Student: A proline in a loop of our target, a tetratricopeptide repeat protein, lies against the second helix of a minibinder.

The target is: MEDMRALSYGLGQQYFEERDYRGAIRALAPIVEETPEDVGTRLLLARAYYHAALLKPAEEQLREVLQREPTESYAHLMMARTLERQSRADEAGKHRRIVAALTGDEDHLQPHRP

The starting binder is: MSRRERRERELAAIALVLLVRAVKLYRRLEREGKVSREARERYHDLIRLVAPGVDERVIEALREFIEYVEERLN

Modelled complex:
């Protein structure tokens, strides 16, 4: 009766809020594997990878998000931030231009600092 | 800075201006309730095309999309 994926998502979200990013990854990755089209869960998983400093996995998930939802400005922003942490500033700039255009906010043209 | 790098910067600047205009026009199309499935698909494809980088072909695609939307607003 209970949807096990809904429980796993709730756990993943709770781990993320507690800054247990590896716990979030463990809860969320199986959901994304079983339901590849779930853009929302995939984006949360990418954020967990990013904060866990697993930057290549974060980039991979963000690429999948953007393939399905190319107008998701937050995913472009997270891609830019992920690329910047890998010292790939030129590639990140391409995504920041898209964020700036989608949001109307030129502040996104500047690299993010924590 | 090389001649190639200057050209790339010029194209990127042009593309940003055109992309901002494309987004504003598309949002006007949305506000007026005129977004068809085709318009949405063209918009998504445009963003996918611009994301990896800009060359003359991307600039042409941006101009073509702007014209497409402008015709539908008129």
């Amino acid at each position: 009766m209970e949807d096990m994926r809904a429980l796993s998502y709730g756990l993943g979200q709770q781990y993320f809020e507690e800054r247990d990013y590896r716990g979030a990854i463990r809860a969320l990755a199986p959901i994304v594997e079983e339901t590849p089209e779930d853009v929302g869960t995939r984006l949360l998983l990418a954020r967990a990878y990013y904060h866990a400093a697993l930057l290549k996995p974060a980039e991979e998930q963000l690429r999948e998000v953007l393939q399905r939802e190319p107008t998701e400005s937050y995913a472009h922003l997270m891609m830019a931030r992920t690329l910047e942490r890998q010292s790939r500033a030129d590639e990140a700039g391409k995504h920041r231009r898209i964020v700036a255009a989608l949001t109307g906010d030129e502040d996104h043209l500047q690299p993010h600092r924590p | 800075m090389s001649r190639r790098e200057r050209r790339e910067r010029e194209l990127a600047a042009i593309a940003l201006v055109l992309l901002v205009r494309a987004v504003k026009l598309y949002r006007r199309l949305e506000r007026e309730g005129k977004v068809s499935r085709e318009a949405r698909e063209r918009y998504h494809d445009l963003i996918r095309l611009v994301a990896p980088g800009v060359d003359e072909r991307v600039i042409e695609a941006l101009r073509e999309f702007i014209e497409y939307v402008e015709e539908r607003l008129n």

Tutor: That is target Pro70. The binder's first helix meets target Ile98, Ala101 and Leu102. Every structure and outcome here is computed, not measured. Each candidate edits the template, the best binder so far, and is compared with it.

Student: Imagine a candidate differing from the template only by Pro52→Ala. How would its affinity compare?

Tutor: It is predicted to be higher, so this becomes the template. Both residues, in the second helix, hydrogen-bond through their backbone to target Lys94, so the contacts don't explain the gain. Removing proline may ease backbone strain.

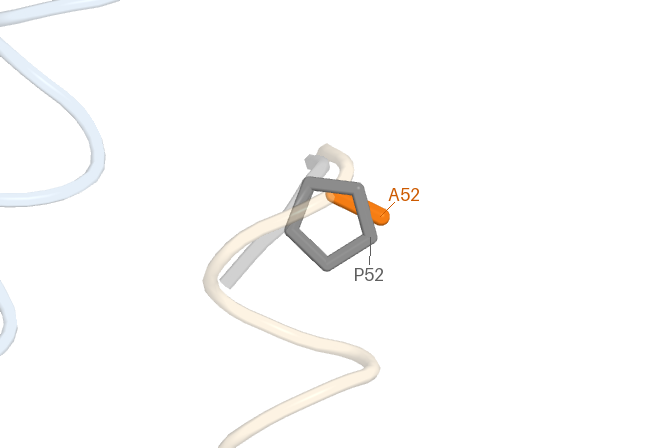
Pro52→Ala, with the old side chain gray and the new orange; target residues, otherwise blue, are too distant to appear. Each close-up shows one of several predicted models, with close polar atoms joined by dashes; the description keeps to bonds found in a majority of the models.

Student: Quick check on Arg48→Glu: gain, loss or wash?

Tutor: A large predicted loss. Arg48, on the second helix, rests on target Pro70 and hydrogen-bonds to the backbone of target Gln67. Glutamate leaves no reliable binding pose, perhaps because its negative charge suits nearby backbone oxygens poorly.

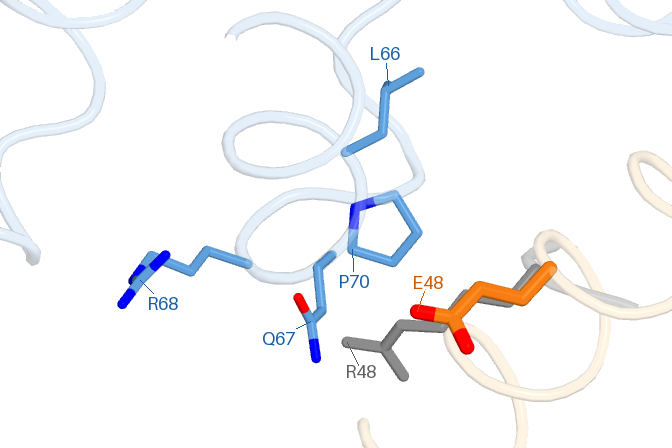
Arg48→Glu beside target Gln67, Arg68 and Pro70.

Student: True or false: Arg48→Pro strengthens binding.

Tutor: False; modelled binding gets far weaker. Arginine's contacts with target Gln67 and Pro70 give way to an uncertain placement. Proline lacks a backbone amide hydrogen and probably disrupts the helix.

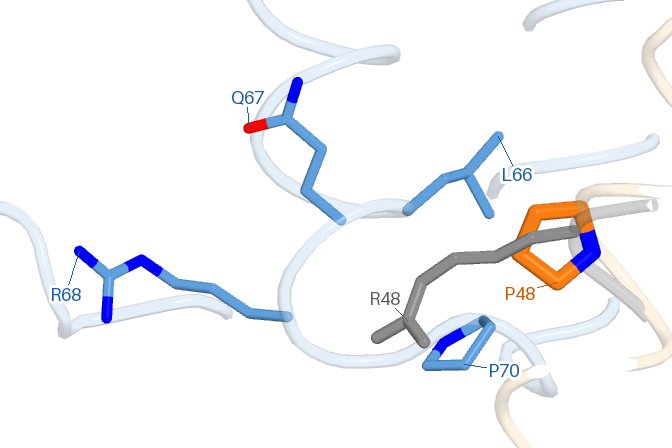
Arg48→Pro beside target Gln67, Arg68 and Pro70.

Student: Is Leu19→Ala expected to enhance or reduce affinity?

Tutor: It is expected to reduce it greatly. Leu19 reaches from the first helix to target Ile98 and Ala101. Alanine is presumably too short to cover that nonpolar patch, and no convincing complex emerges.

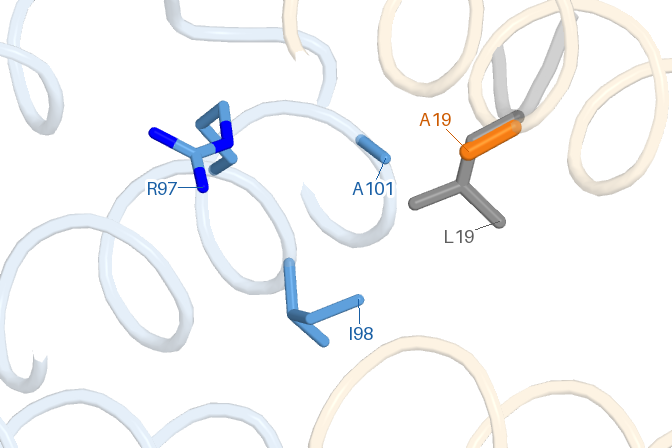
Leu19→Ala facing target Arg97, Ile98 and Ala101.

Student: Tell me what Val23→Ser does to affinity.

Tutor: It lowers predicted affinity sharply. Valine, a turn further along, nestles against target Ala101 and Leu102, while serine only grazes them. A small polar group seems a poor partner for these hydrocarbon side chains.

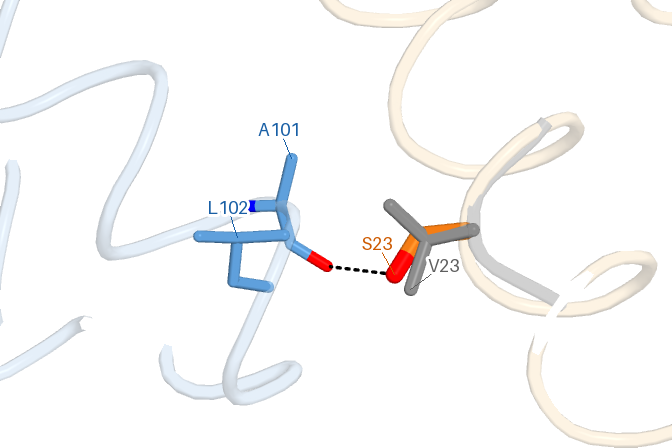
Val23→Ser opposite target Ala101 and Leu102.

Student: Would Ala51→Trp compromise the binder's hold?

Tutor: Yes, severely, the prediction says. Ala51, on the second helix, lightly brushes target His76, Lys94, His95 and Ile98. With tryptophan the binder cannot be placed reliably, suggesting too little room for its rings.

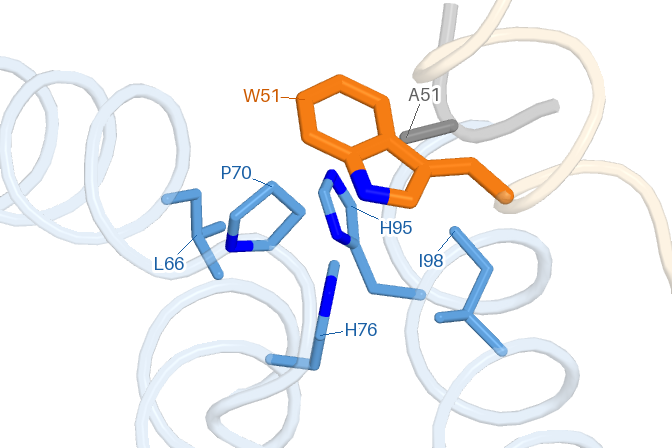
Ala51→Trp among target Pro70, His76, His95 and Ile98.

Student: Suppose a candidate differs only by Ile47→Glu. How does it compare?

Tutor: Its computed affinity is much lower. Ile47, on the second helix, bridges target Pro70 and Ile98, whereas glutamate yields no dependable pose. Burying a charge between nonpolar residues is probably costly.

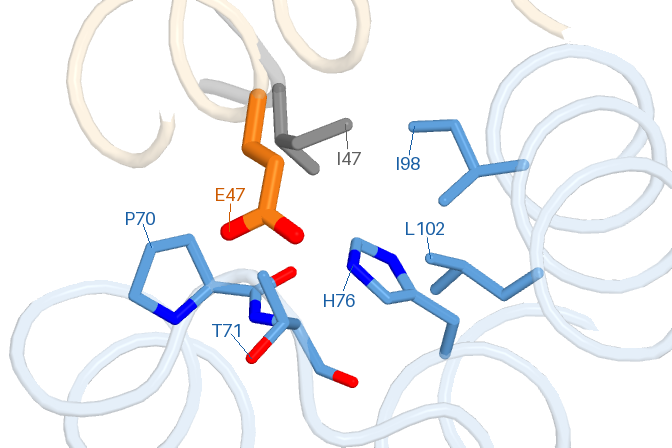
Ile47→Glu, laid onto the template's pose, near target Pro70, Thr71, Ile98 and Leu102.

Student: Is Val54→Trp a gain, a loss or a wash?

Tutor: A predicted loss. Valine, in a binder loop, hardly reaches target Arg97, while tryptophan lies against both Lys94 and Arg97. The added contact doesn't account for the decline.

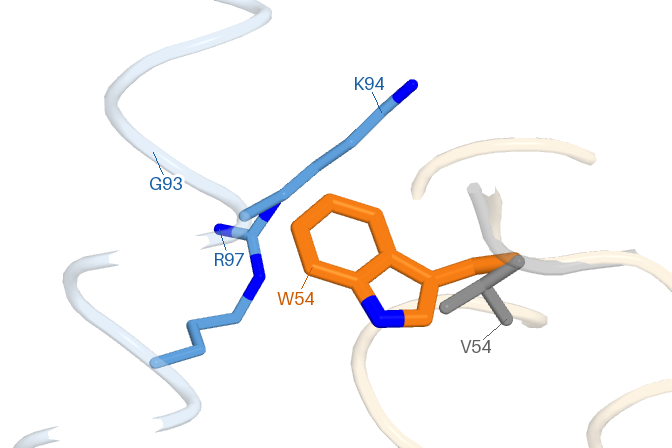
Val54→Trp near target Gly93, Lys94 and Arg97.

Student: True or false: Val50→Tyr strengthens binding.

Tutor: True, predicted binding improves, and this candidate becomes the template. Tyrosine keeps valine's contact from the second helix to target Ile98, and adds packing and a hydrogen bond with target Arg97. An aromatic ring with a hydroxyl suits arginine's flat, polar end. That apparently outweighs what is lost: binder Leu16's contact with target Leu109, and binder Ala52's backbone bond to target Lys94.

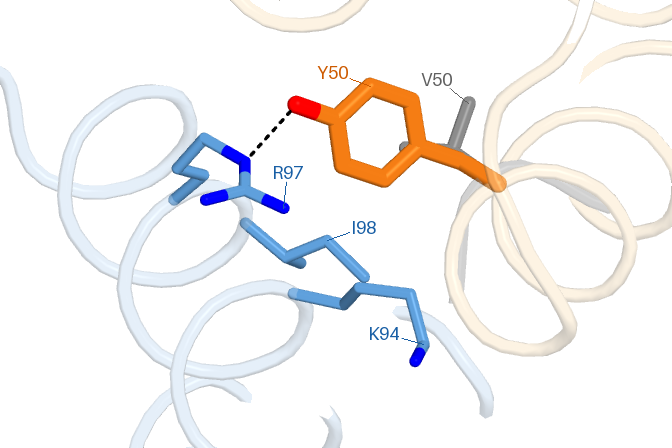
Val50→Tyr against target Lys94, Arg97 and Ile98.

Student: Should we expect Ala52→Val to enhance or reduce affinity?

Tutor: Neither is expected, so alanine stays. Both residues only skim target Lys94. Binder Leu16 regains its contact with target Leu109, without evident benefit.

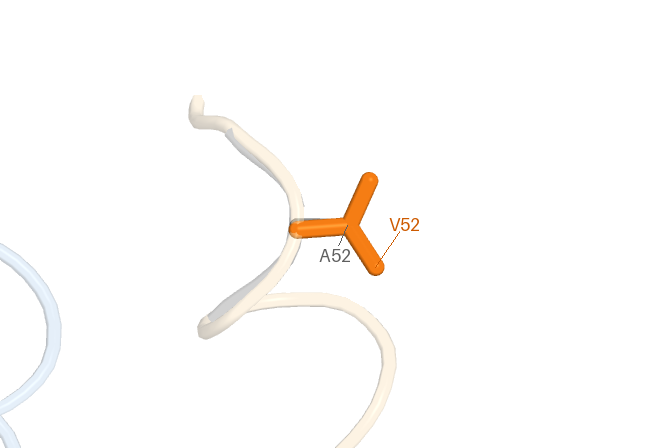
Ala52→Val, with no target residue close enough to draw.

Student: What does Leu19→Met do to affinity?

Tutor: It lowers computed affinity greatly. Methionine keeps target Ala101 but loses Ile98. Binder Ile47 also comes off target Ile98, and binder Tyr50 loses its hydrogen bond to target Arg97. Leucine's branched shape may seat the neighbouring contacts in a way that flexible methionine cannot.

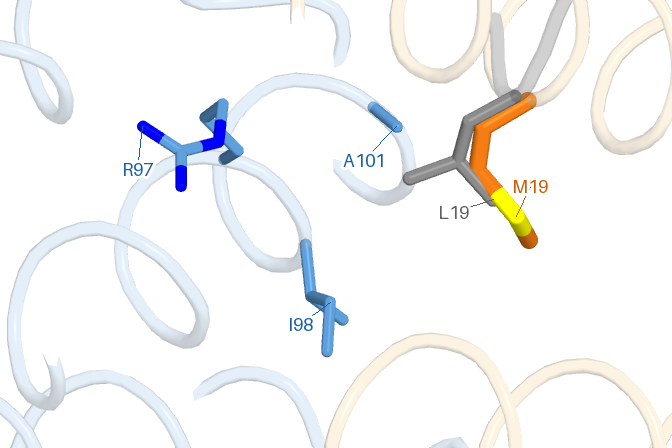
Leu19→Met facing target Arg97, Ile98 and Ala101.

Student: Would Leu16→Tyr loosen the hold?

Tutor: Unlikely; the modelled hold tightens, making this the template. Leucine, on the first helix, leans on target Arg97. Tyrosine retains that, reaches target Ala100 and Leu109, and hydrogen-bonds to target Glu106. Its broad ring and polar tip plausibly match this mixed surface.

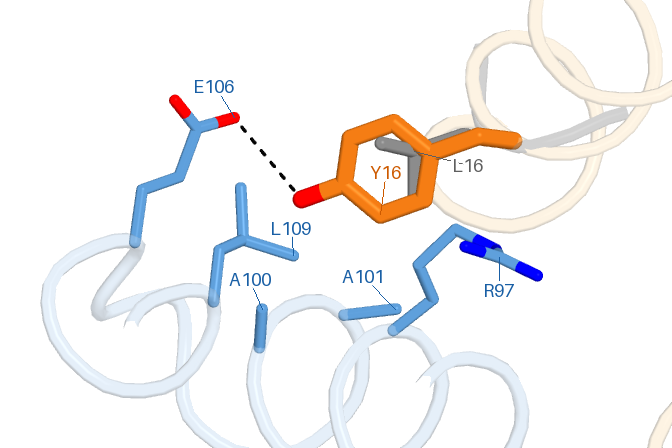
Leu16→Tyr among target Arg97, Ala100, Glu106 and Leu109.

Student: Picture the template with just Arg27→Tyr. How would affinity compare?

Tutor: It is predicted to be comparable, and arginine stays. Either residue hydrogen-bonds from the first helix to the backbone of target Leu102. Tyrosine also presses against that leucine, to no clear advantage.

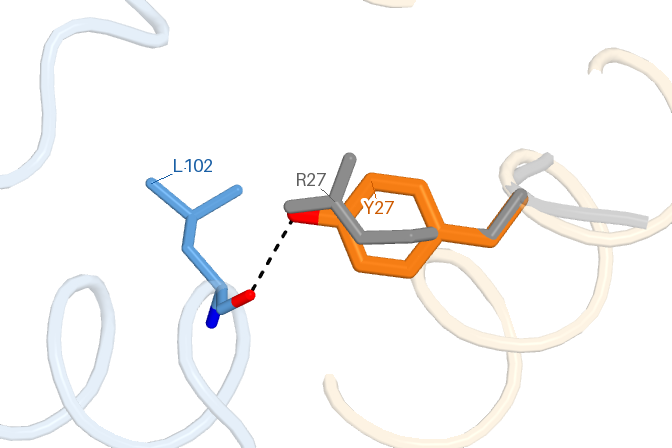
Arg27→Tyr next to target Leu102.

Student: Gain, loss or wash for Val23→Ile?

Tutor: A predicted wash, so valine remains. Both cover target Ala101 and Leu102, and in this candidate binder Arg27 also settles against Leu102. Given serine's result, a branched nonpolar group seems to matter, with valine already large enough.

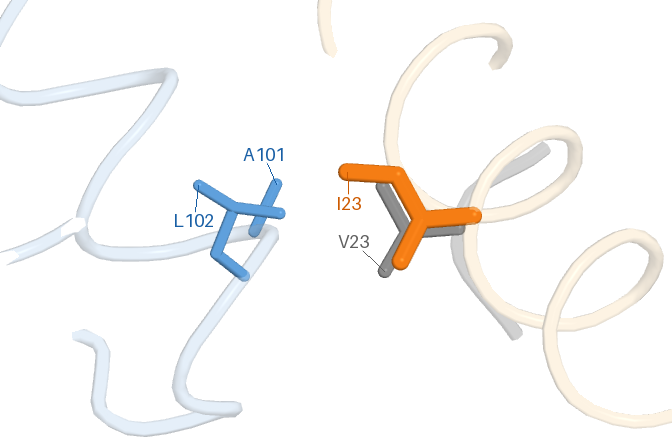
Val23→Ile opposite target Ala101 and Leu102.

Student: True or false: Arg48→Gln strengthens binding.

Tutor: False; computed binding is essentially unchanged, and the template stands. Glutamine stays on target Pro70 but gives up the packing and hydrogen bond with target Gln67. That bond therefore looks dispensable, and glutamate and proline more likely suffer from their own charge and backbone geometry, respectively.

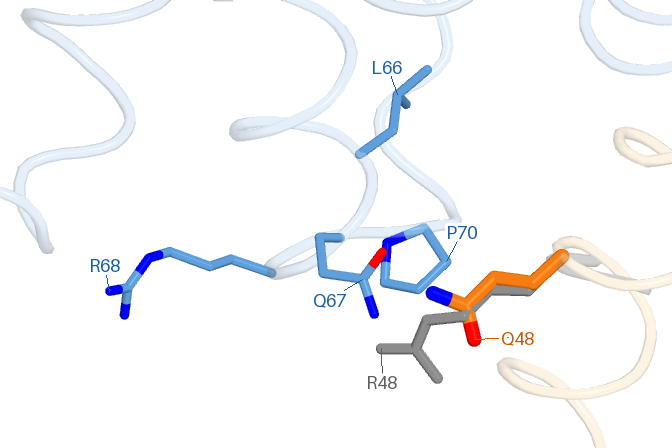
Arg48→Gln beside target Gln67, Arg68 and Pro70.

Student: Is His44→Leu expected to be enhancing or reducing?

Tutor: It is expected to be neither, so histidine is kept. Both lie against target Pro70 from the second helix, which suggests that this contact needs some surface but not histidine's polarity.

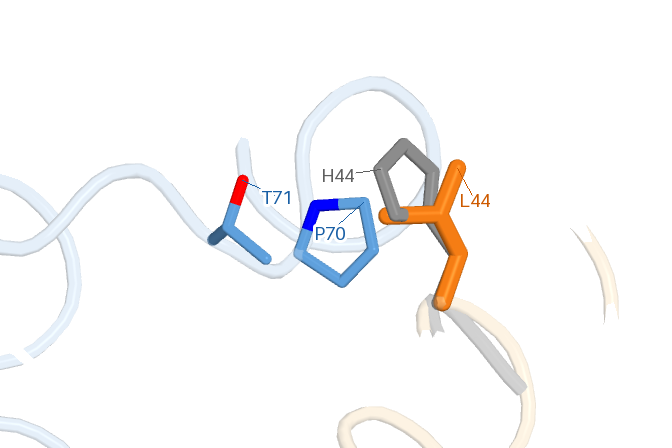
His44→Leu by target Pro70 and Thr71.

Student: Tell me how Ile47→Phe affects affinity.

Tutor: It leaves predicted affinity about the same, and isoleucine stays. Phenylalanine still spans target Pro70 and Ile98, and extends to Thr71 and Leu102. The position seems to accept extra nonpolar bulk without rewarding it.

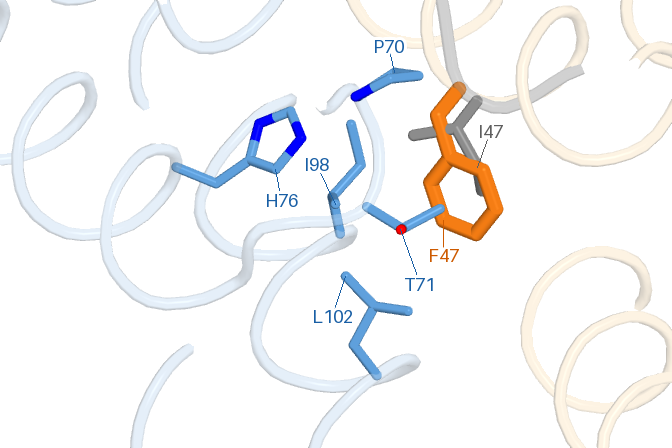
Ile47→Phe among target Pro70, Thr71, Ile98 and Leu102.

Student: Which design is best overall?

Tutor: The one carrying Pro52→Ala, Val50→Tyr and Leu16→Tyr. It is predicted to bind far better than the start, with a confidently modelled interface.

Its sequence is: MSRRERRERELAAIAYVLLVRAVKLYRRLEREGKVSREARERYHDLIRLYAAGVDERVIEALREFIEYVEERLN

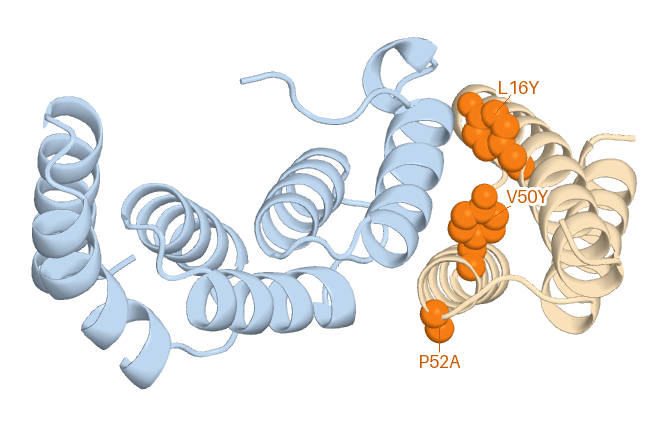
The whole final complex, with the target pale blue, the binder pale orange and side chains that differ from the start as orange spheres.

Student: So what does this target want from a binder?

Tutor: The predictions favor a nonpolar centre over target Pro70, Ile98, Ala101 and Leu102. On the binder, that means leucine at 19, valine or isoleucine at 23, and isoleucine or phenylalanine at 47. Binder Val20 and Tyr43 also make contact, though no candidate tests them.

Beside that centre, they favor tyrosines at binder positions 16 and 50, which combine packing with hydrogen bonds to target Glu106 and Arg97, respectively. Other binder positions allow a choice: arginine or tyrosine at 27, histidine or leucine at 44, arginine or glutamine at 48, and alanine or valine in place of proline at 52.

They argue against alanine or methionine at 19, serine at 23, glutamate at 47 or 48, proline at 48, and tryptophan at 51 or 54. Extra contact alone is not enough here: the added bulk that the predictions favor also brings a new hydrogen bond.